Engineer: The target is a pyridoxamine 5'-phosphate oxidase N-terminal domain-containing protein from Eubacteriales.

Target sequence: MMDELMELLKARPTMYLATVEGYCPRVRPVNHYMIYKGYFYLALCKDKEAYKQLLDNTNLELCVALGEESFLRIQGTVNFDRSPETYAAVYEAMPDLKEAYKADSGKHLALIYLDHISAVLFDRQDEGKVLAKF

Starting minibinder: GIRLDFSGIKSPEARALALETLAIVVLPNLPPEKRAELEAKLREEAKKLPPEERERFDAVMAAVKKAQ

Backbone model:
Amino acid sequence: MMDELMELLKARPTMYLATVEGYCPRVRPVNHYMIYKGYFYLALCKDKEAYKQLLDNTNLELCVALGEESFLRIQGTVNFDRSPETYAAVYEAMPDLKEAYKADSGKHLALIYLDHISAVLFDRQDEGKVLAKF
Amino acid sequence: GIRLDFSGIKSPEARALALETLAIVVLPNLPPEKRAELEAKLREEAKKLPPEERERFDAVMAAVKKAQ
């Protein structure tokens, strides 16, 4: 069930999203993500810098610490999904987003999914040691 | 091929977290043949977990596959 997956995801560690602004890296935490129709989706606010940066450069990286022993880096490119049915699915799965982005909120939700990913799992204790590549 | 070296991850909770995160984030984005390979390796590693962590991993994997 999608609801079961979302409950399990609430226990997930914070992911940090890196984007590019010109020649400068930018990074922020991301808290709203899900799997939908075989893709990993992120929900972003259109009114924040991350969205604008991804419009200019679709390359991103996610970093997530997995306890004190490992971390995962995921590099990929974004695709923007503007489909009403995807928005409906996201709002059903994450009702807090539906409330936050209701029509009179002044906020606008963007949905992106990752494509062309490569990922590396690193050991946190043995600096630079690769545990897996994808 | 895909290699997983979890020997440096001592805590069962940390191993379970890593396996579950790979299943949620990486697995769905792989081509079908690599997806099957990763799934098999994740399940192989999950067998080494204590019963509670193993059951949680199985639930996560089932939910991920239903979401596909």
């Amino acid at each position: 069930m999608m609801d079961e997956l979302m409950e399990l995801l609430k226990a997930r560690p914070t992911m940090y999203l890196a984007t590019v602004e010109g020649y400068c890296p930018r990074v922020r935490p991301v808290n709203h993500y899900m799997i939908y129709k075989g893709y990993f989706y992120l929900a972003l606010c259109k009114d924040k810098e991350a969205y604008k940066q991804l419009l200019d450069n679709t390359n991103l990286e996610l970093c997530v610490a997995l306890g004190e022993e490992s971390f995962l880096r995921i590099q990929g490119t974004v695709n923007f999904d503007r489909s009403p049915e995807t928005y409906a699915a996201v709002y059903e799965a994450m009702p807090d987003l539906k409330e936050a982005y209701k029509a009179d909120s002044g906020k606008h939700l963007a949905l992106i999914y990752l494509d062309h990913i490569s990922a590396v799992l690193f050991d946190r204790q043995d600096e630079g040691k690769v545990l897996a590549k994808f | 091929g895909i290699r997983l070296d979890f020997s440096g991850i001592k805590s069962p909770e940390a191993r379970a977290l890593a396996l579950e995160t790979l299943a949620i984030v990486v697995l769905p984005n792989l081509p079908p043949e690599k997806r099957a390979e990763l799934e098999a390796k994740l399940r192989e590693e999950a067998k080494k977990l204590p019963p509670e962590e193993r059951e949680r991993f199985d639930a996560v994997m089932a939910a991920v596959k239903k979401a596909q």

Analyst: Every structure and binding outcome here comes from computation, and none has been measured.

Engineer: The first trial changes the binder by Leu22Ile/Ala63Gln/Ala67Glu. Leu22 rests on the target's Leu72 and Phe134, Ala63 on its Leu5, and Ala67 on its Ile35, with a backbone hydrogen bond to its Lys37.

Analyst: Predicted binding is about the same, so the starting design remains the reference, the best so far. Ile22 keeps only Phe134, Gln63 hydrogen-bonds to target Glu4, and Glu67 shifts to target Met2 and Leu5. Gains and losses may cancel.

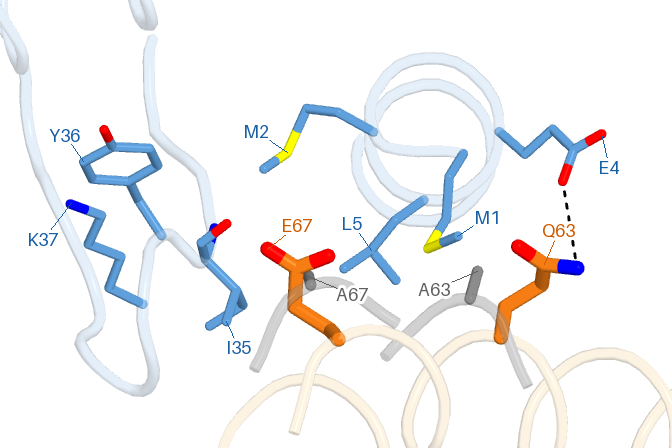
Ala67Glu and Ala63Gln near target Met2, Glu4, Leu5, Ile35 and Lys37, with old side chains gray, new ones orange and target residues blue. Only one of the repeated predictions is pictured each time, with dashes for its possible hydrogen bonds; the description keeps to bonds found in a majority of the models.

Engineer: What about Ala14Trp/Ile24Tyr/Val26Ile, all in the first helix? On the target, Ala14 touches Glu69, Ile24 meets Leu9, Arg12 and Ile35, and Val26 meets Phe134.

Analyst: This design is predicted to bind more tightly and becomes the reference. Trp14 spreads across the target's Gly67, Glu68 and Glu69 loop, Tyr24 meets its Leu9 and Tyr33, and Ile26 adds its Leu72. Larger side chains plausibly bury more surface, though this trial cannot divide the credit.

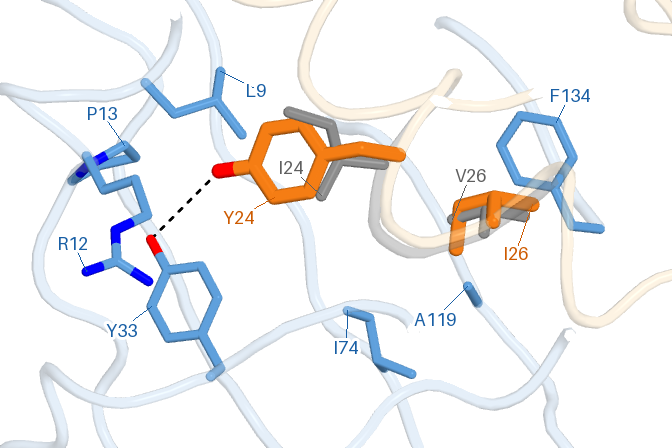
Ile24Tyr and Val26Ile with target Leu9, Arg12, Tyr33, Ile74 and Phe134.

Engineer: Suppose Trp14Ala alone replaces the ring lying along that target loop.

Analyst: It ranks worse. Ala14 only grazes target Leu66 and Glu69. The broad indole ring probably matters because it covers loop surface that a methyl group cannot reach.

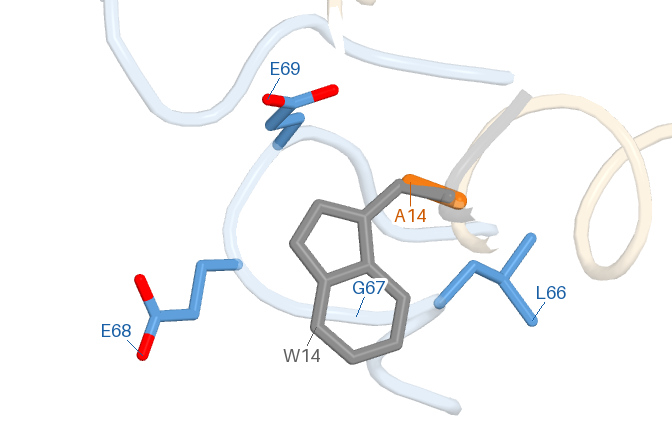
Trp14Ala beside target Leu66 to Glu69.

Engineer: Next is Gly8Gln/Ala18Val/Gln68Asn. The old residues only skim the target: Gly8 at Glu69 and Asp123, Ala18 at Leu66 and Ser70, and Gln68 at Gly38.

Analyst: Predicted binding is much weaker, and there is no reliable placement of the binder from which to read contacts. Valine might crowd position 18, but the cause is unresolved.

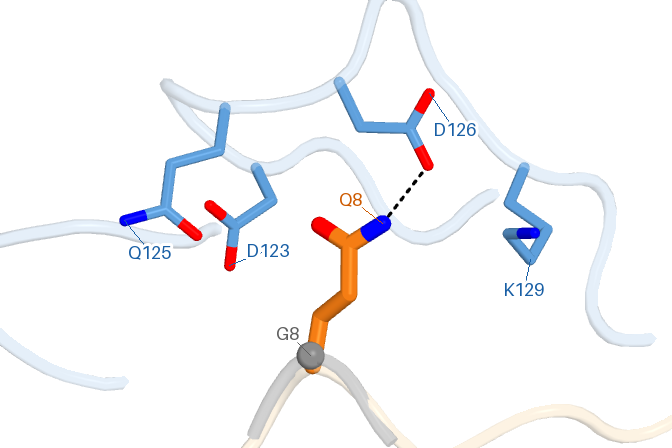
Gly8Gln near target Asp123, Gln125, Asp126 and Lys129.

Engineer: How does Asn29Ser fare? Asn29 sits late in the first helix, against target Ile117.

Analyst: The predicted effect is roughly neutral, and the reference stands. Serine still touches Ile117, so the amide seems dispensable.

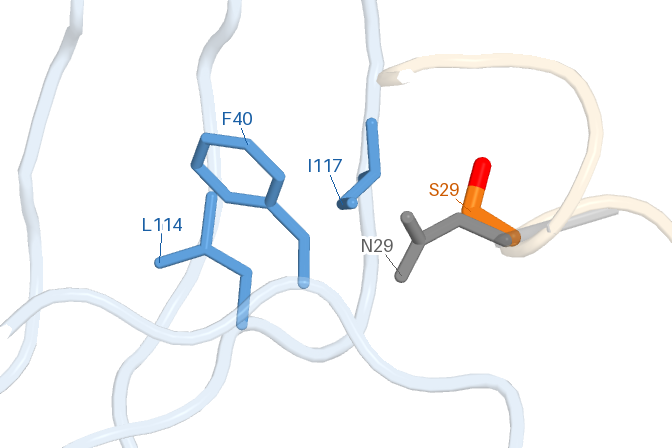
Asn29Ser with target Phe40, Leu114 and Ile117.

Engineer: Consider Leu4Lys/Ile26Met/Lys66Arg. Leu4 and Ile26 both contact target Phe134, Ile26 also reaches target Leu72, and the binder's Lys66 forms a salt bridge with target Glu4.

Analyst: That comes out far behind in the prediction, with no dependable binding arrangement. Putting a charge beside the greasy Phe134 ring is a plausible cause, although the other swaps may contribute.

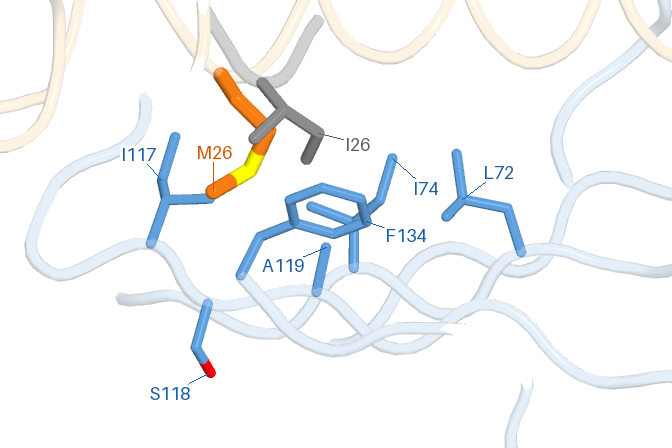
Ile26Met among target Leu72, Ile74, Ile117, Ala119 and Phe134.

Engineer: And Leu4Ile by itself? That leucine lies in the binder's opening loop, against target Phe134.

Analyst: Predicted binding is stronger, making this the new reference. Ile4 keeps Phe134 and adds target Ala132, while the binder's Asp5 gains contact with target Leu131 and its Phe6 leaves target Leu121. Isoleucine branches close to the backbone and favors extended conformations, which may suit a segment running along a target strand.

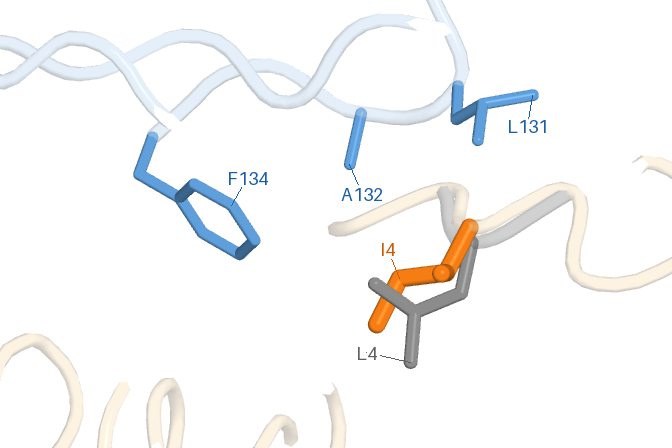
Leu4Ile beside target Leu131, Ala132 and Phe134.

Engineer: In the same loop comes Asp5Glu/Gly8Asn/Lys10Arg. Asp5 forms a salt bridge with target Lys129, touches target Leu131 and hydrogen-bonds to its backbone. Gly8 brushes target Glu69 and Asp123, and Lys10's backbone bonds to that Glu69.

Analyst: The predicted effect is strongly negative, and the complex is too uncertain to interpret. Every charge is preserved, so side-chain length or loop shape may be responsible.

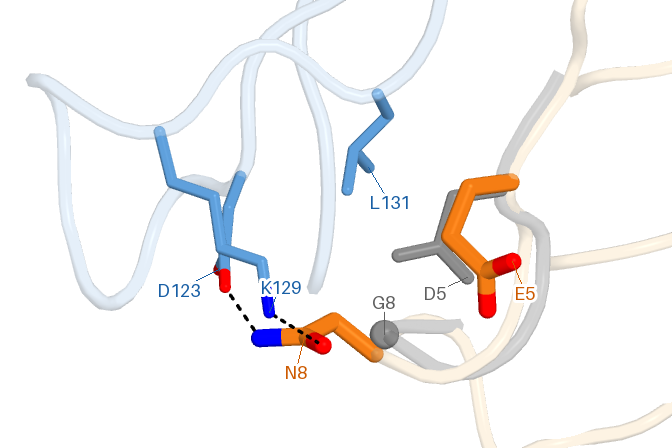
Gly8Asn and Asp5Glu near target Asp123, Lys129 and Leu131.

Engineer: What does Trp14Ala do now that Ile4 is present? Trp14 still covers target Gly67 to Glu69.

Analyst: It ranks far worse. Ala14 again makes only glancing contact with target Leu66 and Glu69. The binder's Ile9 picks up Glu69, but that apparently cannot replace the ring.

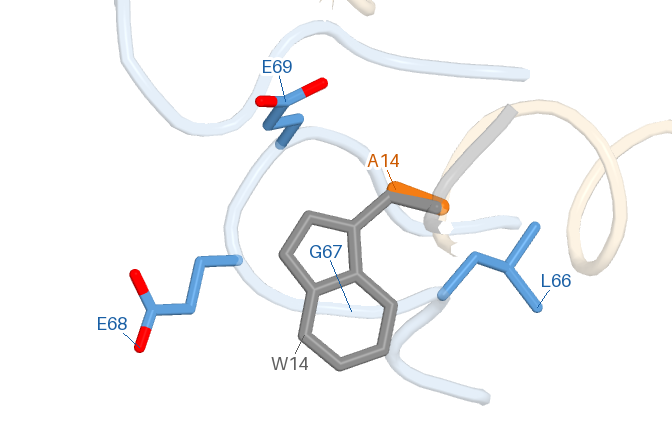
Trp14Ala against the target loop from Leu66 to Glu69.

Engineer: Then take Ile4Leu/Trp14Ala/Asn29Gly. On the target, Ile4 touches Ala132 and Phe134, Trp14 the Gly67 to Glu69 loop, and Asn29 Ile117.

Analyst: This one is predicted to bind much more weakly. Leu4 loses Ala132, Ala14 uncovers most of the loop, and Gly29 hardly reaches Ile117. Two favorable swaps are undone, so glycine's share is unknown.

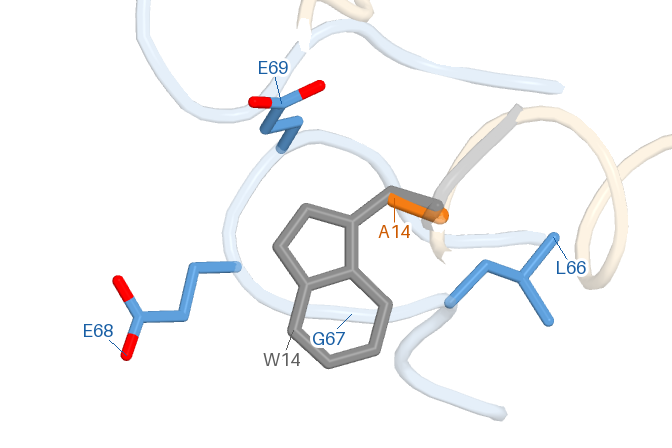
Trp14Ala with target Leu66, Gly67, Glu68 and Glu69.

Engineer: How about Trp14Arg, where the tryptophan faces target Gly67, Glu68 and Glu69?

Analyst: The design falls far behind in the prediction and finds no trustworthy position on the target. Arginine could in principle pair with those glutamates. With alanine also ranking worse, the likely need is a broad, rigid surface, which a flexible charged chain supplies poorly.

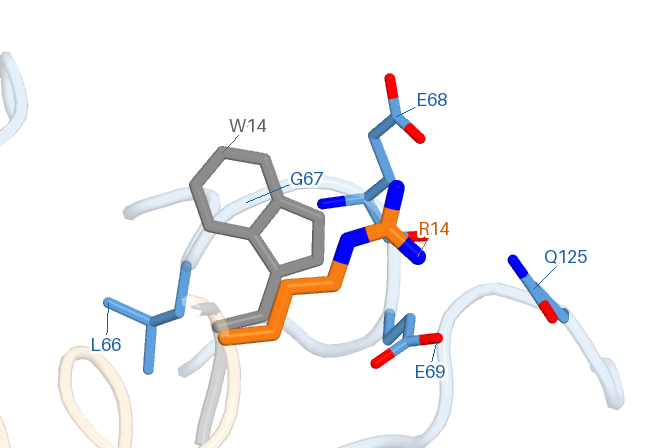
Trp14Arg laid onto the earlier design's pose, near target Leu66 to Glu69 and Gln125.

Engineer: Next comes Gly8Pro/Thr21Val/Asn29Ser. Gly8 skims target Glu69 and Asp123, Thr21 leans on target Leu66, and Asn29 on target Ile117.

Analyst: It ranks better and takes over as the reference. Pro8 contacts target Asp123 and Leu131, Val21 adds target Pro13, and Ser29 keeps Ile117. The binder's Ala18 also settles against Leu66. Proline may stiffen the loop, while valine replaces a hydroxyl with a methyl in nonpolar surroundings. Asn29Ser was neutral earlier, which points toward the other two without separating them.

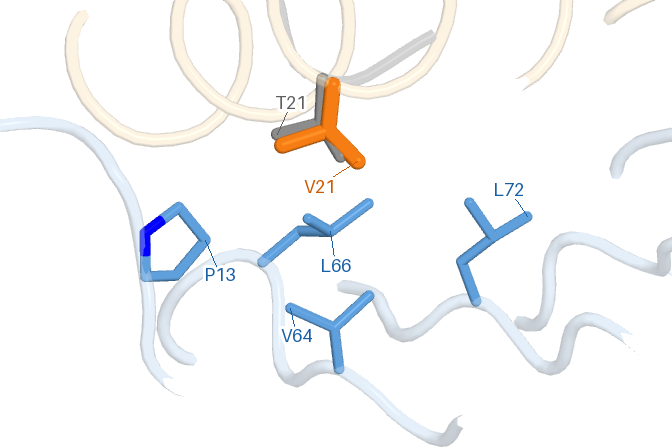
Thr21Val among target Pro13, Val64, Leu66 and Leu72.

Engineer: What of Trp14Ala/Tyr24Ile/Val25Leu? Trp14 covers its usual target loop. In this reference, Tyr24 touches target Tyr33, Met34, Ile35 and Phe40 and hydrogen-bonds to the Ile35 backbone, while Val25 meets target Phe40 and Ile74.

Analyst: Predicted binding is weaker. Ala14 loses most loop contact, Ile24 moves to target Leu5 and Leu9 without the hydrogen bond, and Leu25 adds target Met15. Losing tryptophan could explain the drop by itself, leaving the other swaps hard to judge.

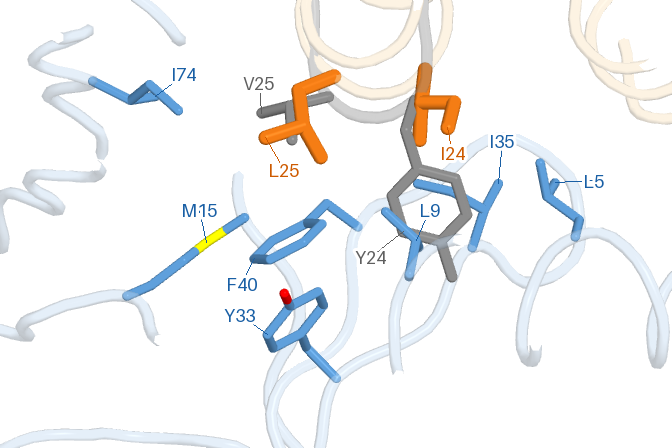
Tyr24Ile and Val25Leu with target Leu5, Leu9, Met15, Tyr33, Ile35, Phe40 and Ile74.

Engineer: Another trial is Pro8Gly/Ile9Lys/Trp14Ala. On the target, Pro8 meets Asp123 and Leu131, Ile9 meets Ser70 and Leu131, and Trp14 meets Gly67 to Glu69.

Analyst: It ranks much worse. Gly8 and Lys9 both leave Leu131, and Ala14 retains only Glu69. The binder's Ile4 also loses target Phe134, and its Asp5 loses the salt bridge to target Lys129. The opening loop seems to loosen, on top of the cost of removing tryptophan.

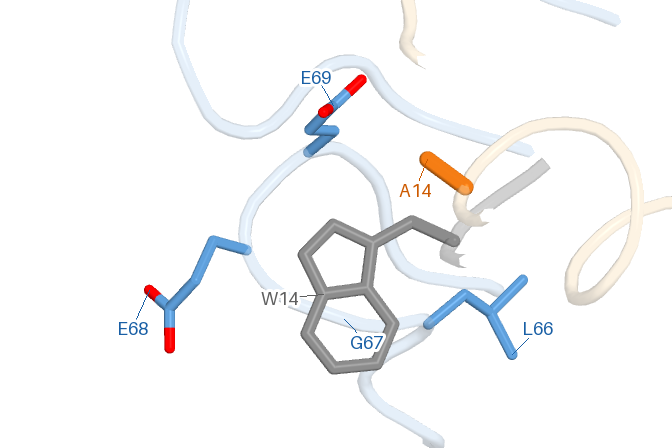
Trp14Ala next to target Leu66 to Glu69.

Engineer: And Ile2Leu/Asp5Tyr/Ser29Thr? Ile2 touches target Phe134, Asp5 engages target Lys129 and Leu131, and Ser29 touches target Ile117.

Analyst: Predicted binding is essentially unchanged, so the reference stays. Leu2 and Thr29 keep the same partners. Tyr5 gives up the salt bridge but retains both its contact and its backbone hydrogen bond with Leu131, suggesting that these matter more than the charge.

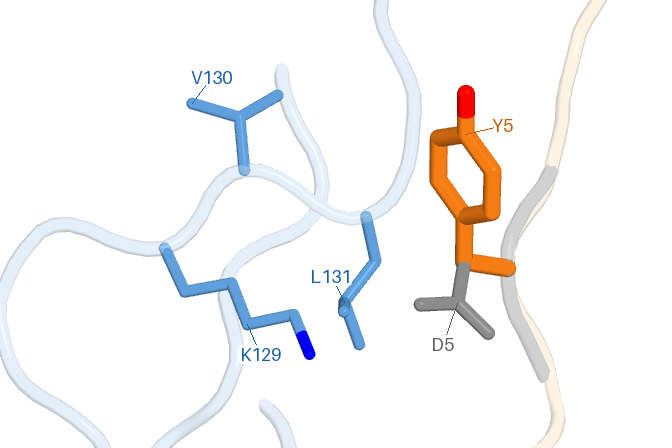
Asp5Tyr beside target Lys129, Val130 and Leu131.

Engineer: Take Ile4Leu/Ala18Gly/Arg56Glu. Ile4 lies against target Ala132 and Phe134, Ala18 against target Leu66, and Arg56, in the third helix, just reaches target Leu8.

Analyst: The design is predicted to bind far more weakly, and its placement is unreliable. Leucine reverses an earlier gain, and glycine can destabilize a helix, but neither is isolated from the charge reversal.

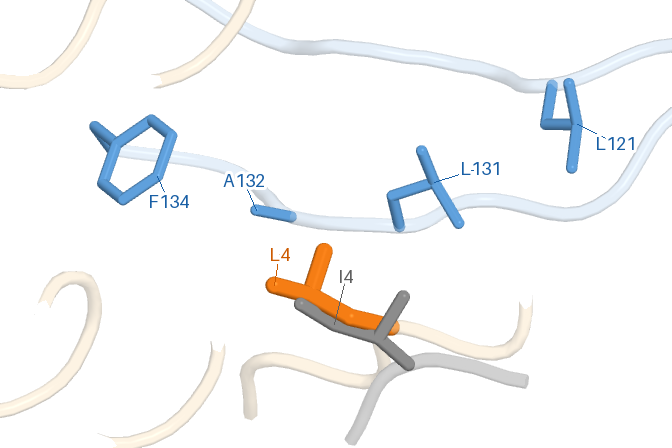
Ile4Leu with target Leu121, Leu131, Ala132 and Phe134.

Engineer: What about Ala67Leu? This alanine, near the binder's end, touches target Ile35 and makes backbone hydrogen bonds with target Lys37 and Gly38.

Analyst: It comes out level in the prediction and is not carried forward. Leu67 trades those contacts for target Met2 and Leu5, much as glutamate did. This edge of the interface appears to accept either arrangement.

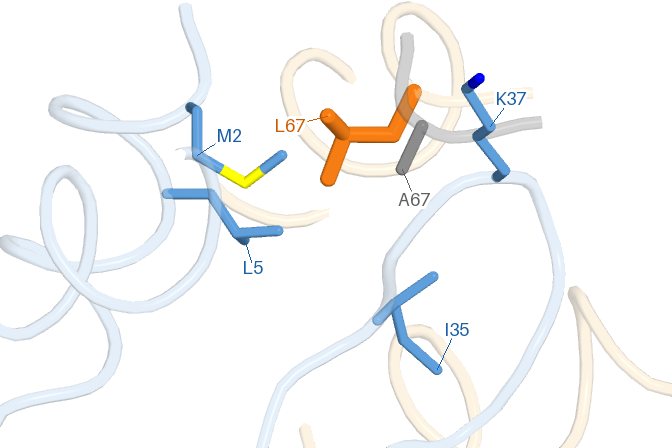
Ala67Leu near target Met2, Leu5, Ile35 and Lys37.

Engineer: Now consider Leu17Phe/Tyr24Met/Val60Met. Leu17 touches target Pro13 and Leu66, Tyr24 sits against target Tyr33 to Ile35 and Phe40, and Val60 against target Leu8.

Analyst: The predicted effect is heavily negative. Phe17 keeps its partners, but Met24 loses Met34, Phe40 and the hydrogen bond, and Met60 only brushes target Leu5 and Leu8. The binder's Trp14 and Val21 also shed contacts. The swaps may jointly spoil the fit despite all being hydrophobic.

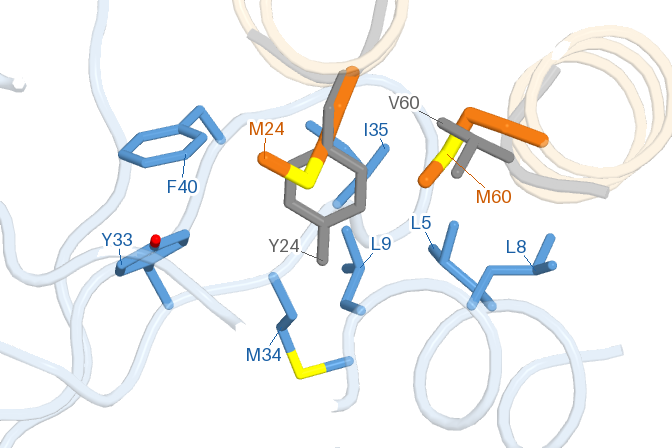
Tyr24Met and Val60Met with target Leu5, Leu8, Tyr33, Met34, Ile35 and Phe40.

Engineer: Which design is best overall?

Analyst: The standing reference, carrying Leu4Ile/Gly8Pro/Ala14Trp/Thr21Val/Ile24Tyr/Val26Ile/Asn29Ser. It ranks far better than the start, with a confidently predicted interface.

Final sequence: GIRIDFSPIKSPEWRALALEVLAYVILPSLPPEKRAELEAKLREEAKKLPPEERERFDAVMAAVKKAQ

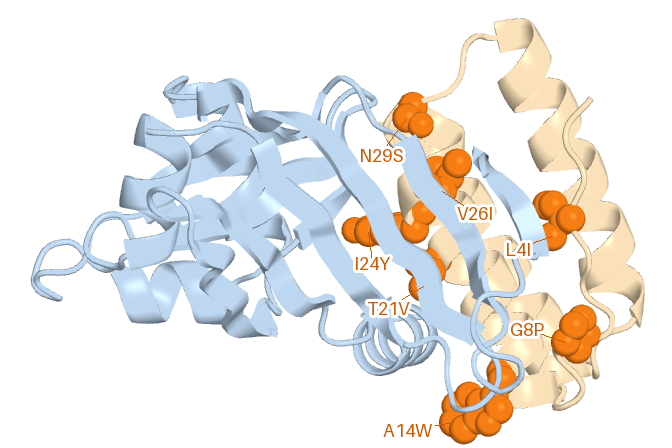
The whole final complex, with the target pale blue, the binder pale orange and side chains that differ from the start as orange spheres.

Engineer: So what does this target want from a binder?

Analyst: The predictions favor close, largely nonpolar contact from the opening loop and first helix. The clearest preferences, each tested alone, are tryptophan at binder position 14, over target Gly67 to Glu69, and isoleucine at position 4, against target Ala132 and Phe134.

Support for the rest comes from combined swaps and modelled contacts. The binder's Pro8 and Ile9 cover target Leu131, and its Val21 fits against target Pro13 and Leu66. Binder Leu22 and Ile26 meet target Leu72 and Phe134, while binder Tyr24 offers a ring and a hydrogen bond around target Ile35. Binder position 5 keeps its backbone bond to target Leu131 with aspartate or tyrosine, and positions 29 and 67 allow some variety.

The predictions argue against alanine or arginine at binder position 14. More tentatively, they favor keeping alanine at 18 and avoiding lysine at 4 or 9, glutamine or asparagine at 8, and methionine at 24.